The target was a universal stress protein from Streptosporangiales.

Target sequence: MIIAGVDGSRAGLEACAWAAREAVLRGTPLTVMHALPRWCVDTADGRYADVAGWMRRGGLDLLAVAEDRAHRERPGLKVETVLAAGDPRTR

Starting minibinder sequence: VILVFFANGNLMTFSLDERGNVYRARVIRRRRRPPSPRESARSARFARVFLRLVAEFVRRRNQ

All structures and binding effects described here were computed rather than measured, and they may be mistaken.

Relative to the starting design, V49R strengthened the predicted association with the target. In the binder's helix, V49 had rested against target R91, whereas the arginine lay against target P88 and hydrogen-bonded to the backbone of R89. A long side chain with a polar tip probably suited this loop, and the variant became the working design.

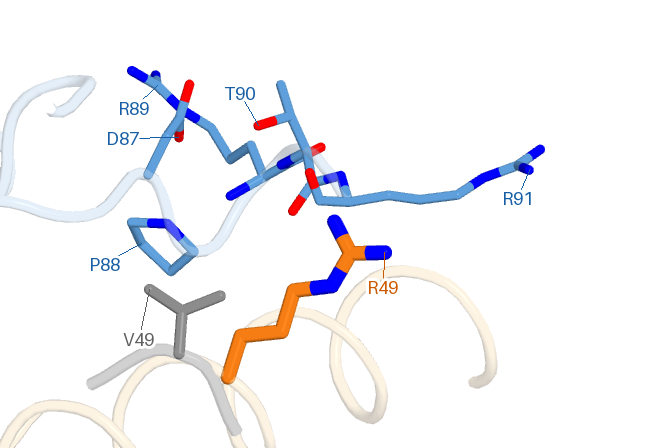
V49R beside target D87 to R91, with the old side chain in gray, the new one in orange and target residues in blue. Each close-up shows one of several predicted models, with close polar atoms joined by dashes; some don't hold up in repeat predictions, and the text doesn't count them.

Swapping in V1L, R45I, F50M and F57N was predicted to make a weaker binder. In the helix, F50 had touched target G5, M33, A35 and P88, but methionine kept only M33, while N57 lost the ring's contacts with target I3, M33 and V82. Position 1 kept its partners, and position 45 had no steady ones. Lost hydrophobic packing was the likely cost, though no substitution was isolated.

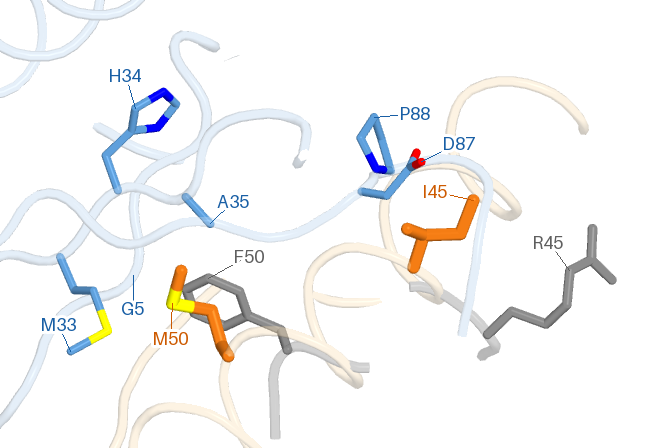
F50M and R45I, shown with target G5, M33, A35 and P88.

With F46V, predicted affinity held about level. This helix position gave up its contacts with target P88 and R89, suggesting that they had contributed little. The working design kept F46.

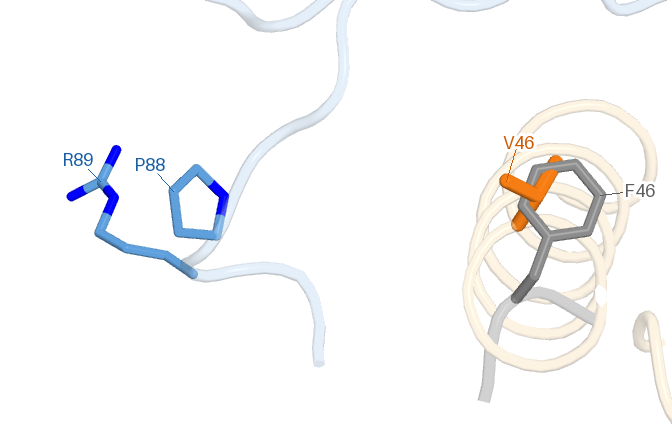
F46V near target P88 and R89.

In silico, the F6A variant's affinity improved over the working design. Both side chains, on the binder's first strand, touched target A11, so the contacts did not explain the gain. F6A was carried forward.

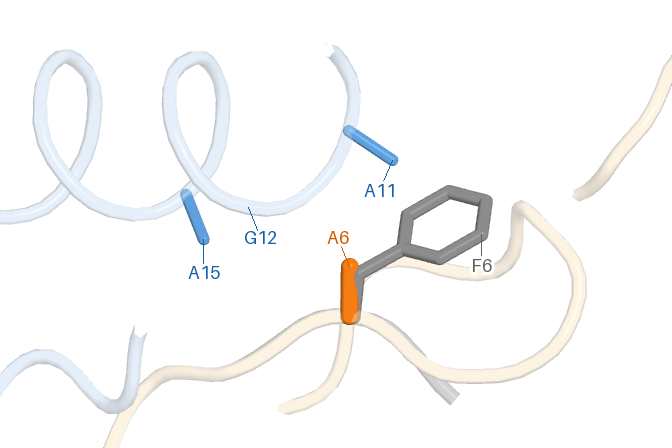
F6A beside target A11, G12 and A15.

The binder bearing F50V underperformed the working design in the predictions. The ring had covered target strand residues G5 and M33, while valine touched only P88. Glycine has no side chain, so a large ring plausibly filled space over target G5 that valine could not.

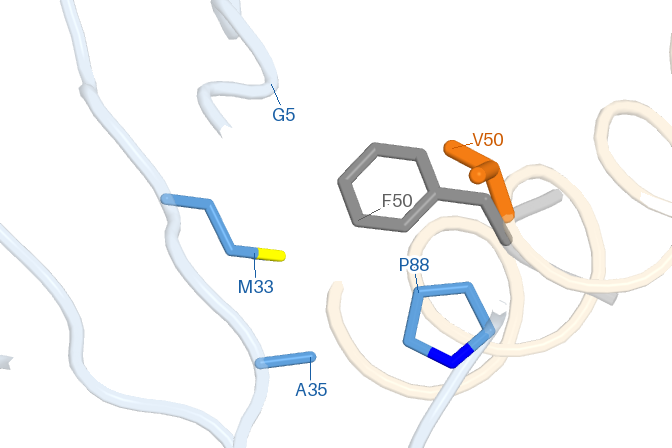
F50V with target G5, M33, A35 and P88.

Compared with the working design, L11N weakened the modelled association. This second-strand position still touched target A15, but binder V4 lost its contact with that residue. A polar amide was probably a poor partner for alanine's methyl group, which offers no hydrogen bond to replace those made with water.

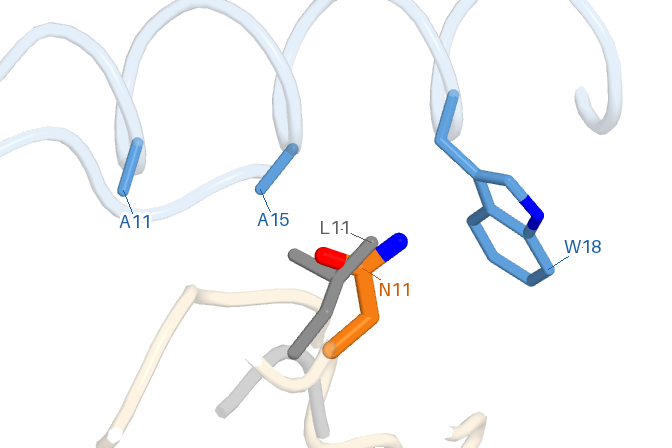
L11N near target A11, A15 and W18.

Introducing F50H, V54N and F57Y left a far weaker predicted binder. The original helix residues had faced a largely nonpolar target surface formed by I3, G5, T31, M33 and V82. The variant could not be placed reliably, so its contacts were unknown. Adding polarity at all three positions may have spoiled the hydrophobic match.

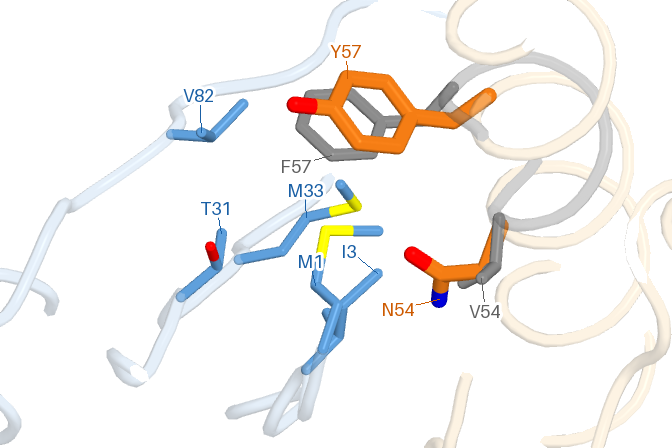
F57Y and V54N with target M1, I3, T31, M33 and V82.

As a result of L3M, F5Y and R49H, computed affinity decreased. On the first strand, M3 only grazed target I3 and Y5 only grazed target G5 and A15, where the original residues had packed against I3 and G5. H49 kept target P88 and added G86 and D87. Looser strand packing may have outweighed that wider loop contact, but the effects could not be separated.

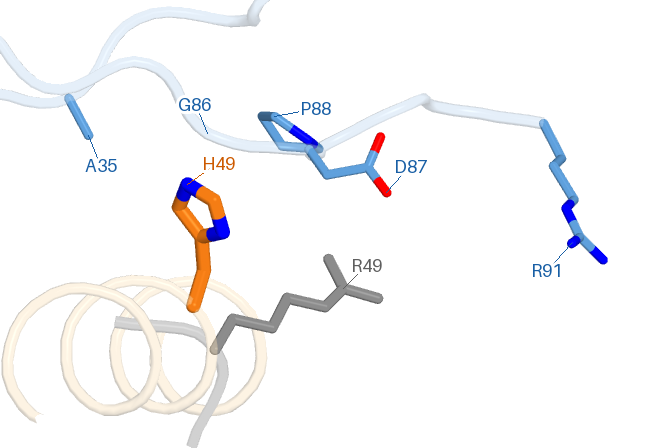
R49H beside target G86, D87, P88 and R91.

The V54R variant's modelled affinity declined relative to the working design. Valine had lightly touched target I3 and M33 from the helix, whereas arginine found no steady partner. Binder R49 also lost target P88, although binder F46 gained target G5, V6 and D7. A long, charged side chain probably fitted poorly beside this hydrophobic patch.

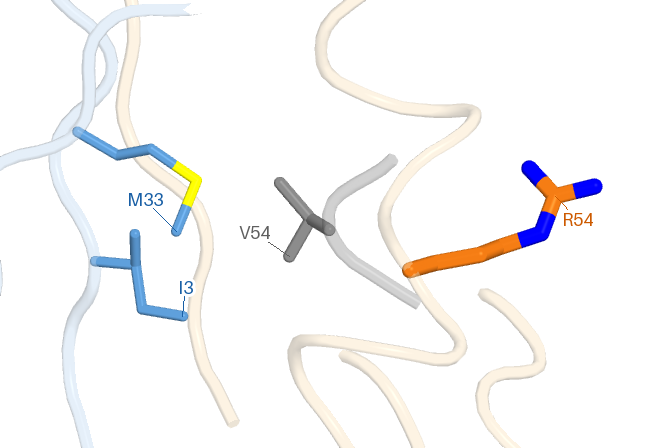
V54R near target I3 and M33.

The binder carrying I28Y, R29Y, F46E and F57M was predicted to underperform the working design. On the third strand, Y28 only brushed target W18, and Y29 lost the salt bridge to target E14 while removing a like charge near target R21. Position 46 had no steady contact before or after. M57 kept target I3 but lost T31, M33 and V82. Any of these losses could have contributed.

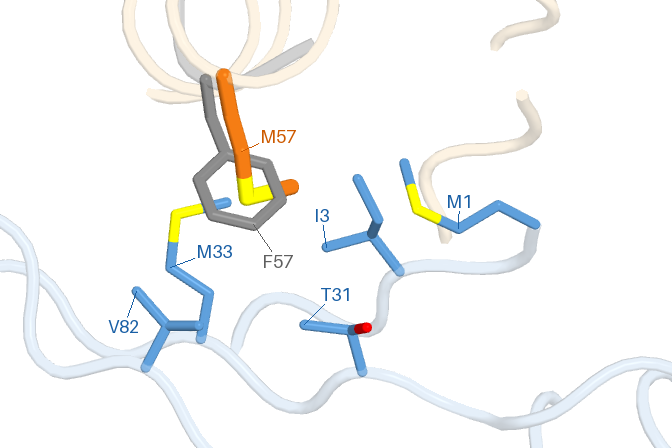
F57M with target M1, I3, T31, M33 and V82.

Against the working design, V1L, F50L and F57Y together weakened the predicted association. L1 retained target M1 and I3, but L50 no longer reached target G5. Y57 touched target M1 and I3 while giving up T31, M33 and V82. This again suggested that the two helix phenylalanines fitted the target's sheet better than even fairly similar replacements.

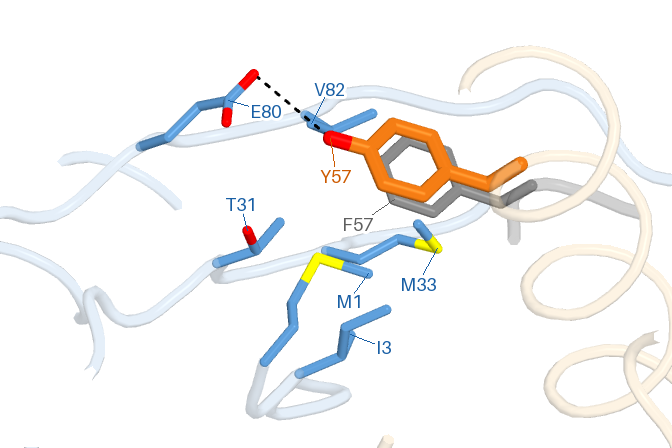
F57Y among target M1, I3, T31, M33, E80 and V82.

Swapping in L3I, F5S, L11M and F50I produced a much weaker binder in the calculations. The original residues had packed against target I3, G5, A15 and M33, and no dependable bound arrangement emerged for the variant. Replacing two aromatic rings may have disturbed the interface or the binder's own core.

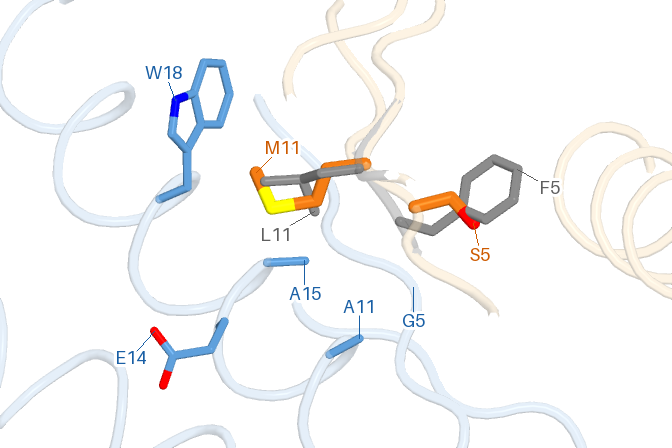
L11M and F5S with target G5, A11, E14, A15 and W18.

As a result of V54A, predicted affinity increased greatly. Alanine, like valine, only grazed target I3 and M33. Binder F46 gained target G5, V6 and D7, but it had also done so with V54R, so those contacts alone did not explain the result. A smaller side chain may have let the helix settle more comfortably against the sheet. V54A joined the working design.

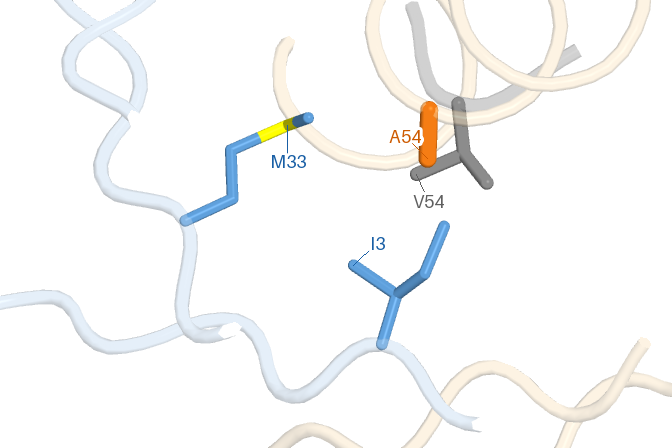
V54A near target I3 and M33.

In silico, the variant with I28M, R52Y and L53A improved in affinity over the working design. In the helix, R52 had only skimmed the target loop, whereas tyrosine lay against its G86, D87 and P88. A53 loosened leucine's contacts with target A35 and A84 to G86, and M28 stayed on target W18. The new ring packing was a plausible contributor, though never tested alone. All three substitutions were kept.

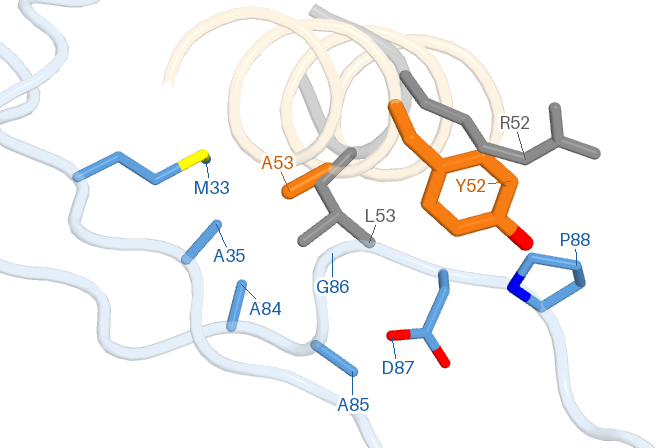
R52Y and L53A with target M33, A35 and A84 to P88.

The binder bearing A6F, A25R, R31A and R38A outperformed the working design in the predictions. The restored F6 reached target E14 and A15 as well as A11, while the other three positions made no steady target contact before or after. Salt bridges also appeared from binder R29 to target E14 and from binder R61 to target E80. No single substitution could be credited, and all four were carried forward.

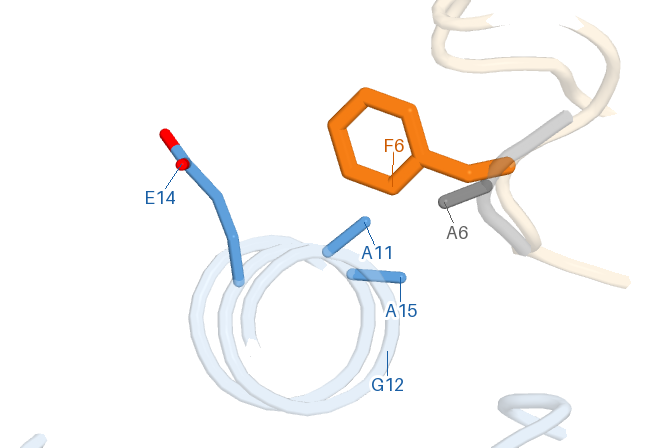
A6F beside target A11, G12, E14 and A15.

Relative to this working design, F6A did not appreciably alter the predicted association. Alanine kept target A11 and lost E14 and A15, so the ring's extra contacts seemed dispensable, and the preceding gain probably owed more to the other three substitutions. Since F6A had helped earlier, its effect apparently depended on the surrounding sequence. F6 was retained.

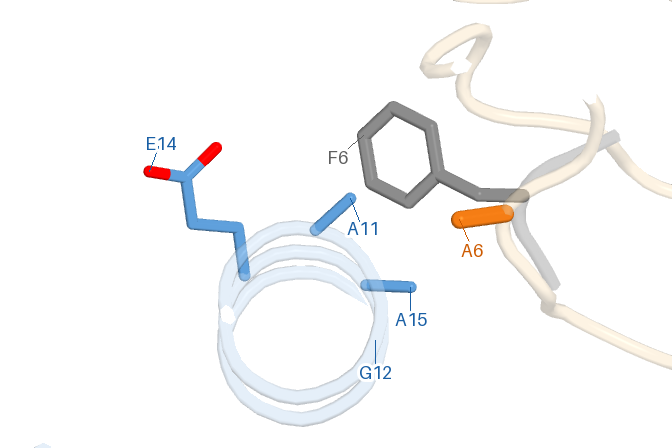
F6A beside target A11, G12, E14 and A15.

Introducing L11F, F50L and A53G gave a weaker predicted binder. F11 kept target A15 and W18, and position 53 remained in only light contact. L50 held target G5 and M33 but lost I3 and A4, while the binder's first strand lost contacts with target A15, A19 and R26. Reduced packing at position 50 fitted the earlier pattern, although glycine can also destabilize a helix.

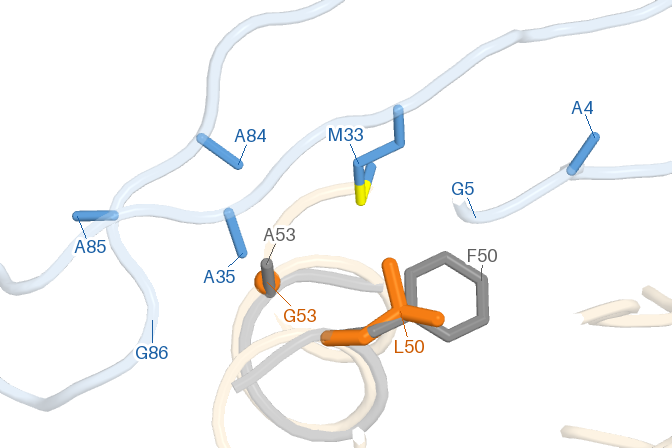
F50L and A53G with target A4, G5, M33, A35 and A84 to G86.

The best design overall was therefore the one formed by adding A6F, A25R, R31A and R38A. It differed from the start by A25R, I28M, R31A, R38A, V49R, R52Y, L53A and V54A, and was predicted to bind far better, with a confidently modelled interface.

Final sequence: VILVFFANGNLMTFSLDERGNVYRRRVMRRARRPPSPAESARSARFARRFLYAAAEFVRRRNQ

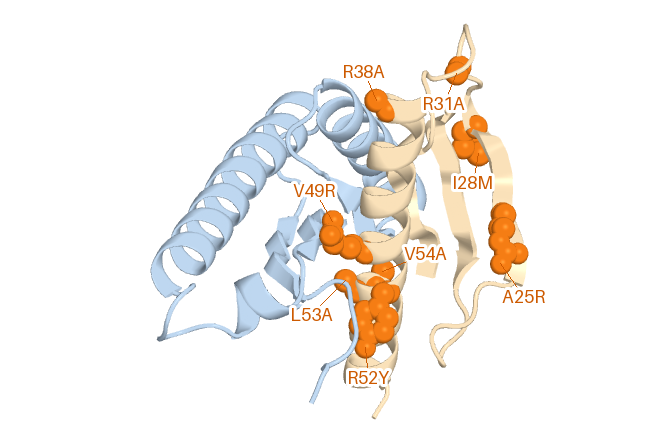
The final complex, with the target in pale blue, the binder in pale orange and side chains that differ from the start as orange spheres.

Against this target, the predictions favored a binder whose first strand paired with the target's, through backbone hydrogen bonds from binder I2 and V4 to target M1, I3 and G5. Nonpolar side chains at binder positions 4, 11 and 28 covered the target helix around A15 and W18, while position 6 accepted alanine or phenylalanine. Binder R29 and R61 supplied salt bridges to target E14 and E80.

On the binder's helix, the predictions favored phenylalanines at 50 and 57 over the target's hydrophobic sheet, with a small alanine at 54 between them. Arginine at 49 and tyrosine at 52 suited the target loop around G86 to P88. Single substitutions supported the choices at 49, 50 and 54, whereas those at 52 and 57 rested on combined changes. The changes to avoid were replacing either of those phenylalanines and placing polar or charged side chains at 11 or 54.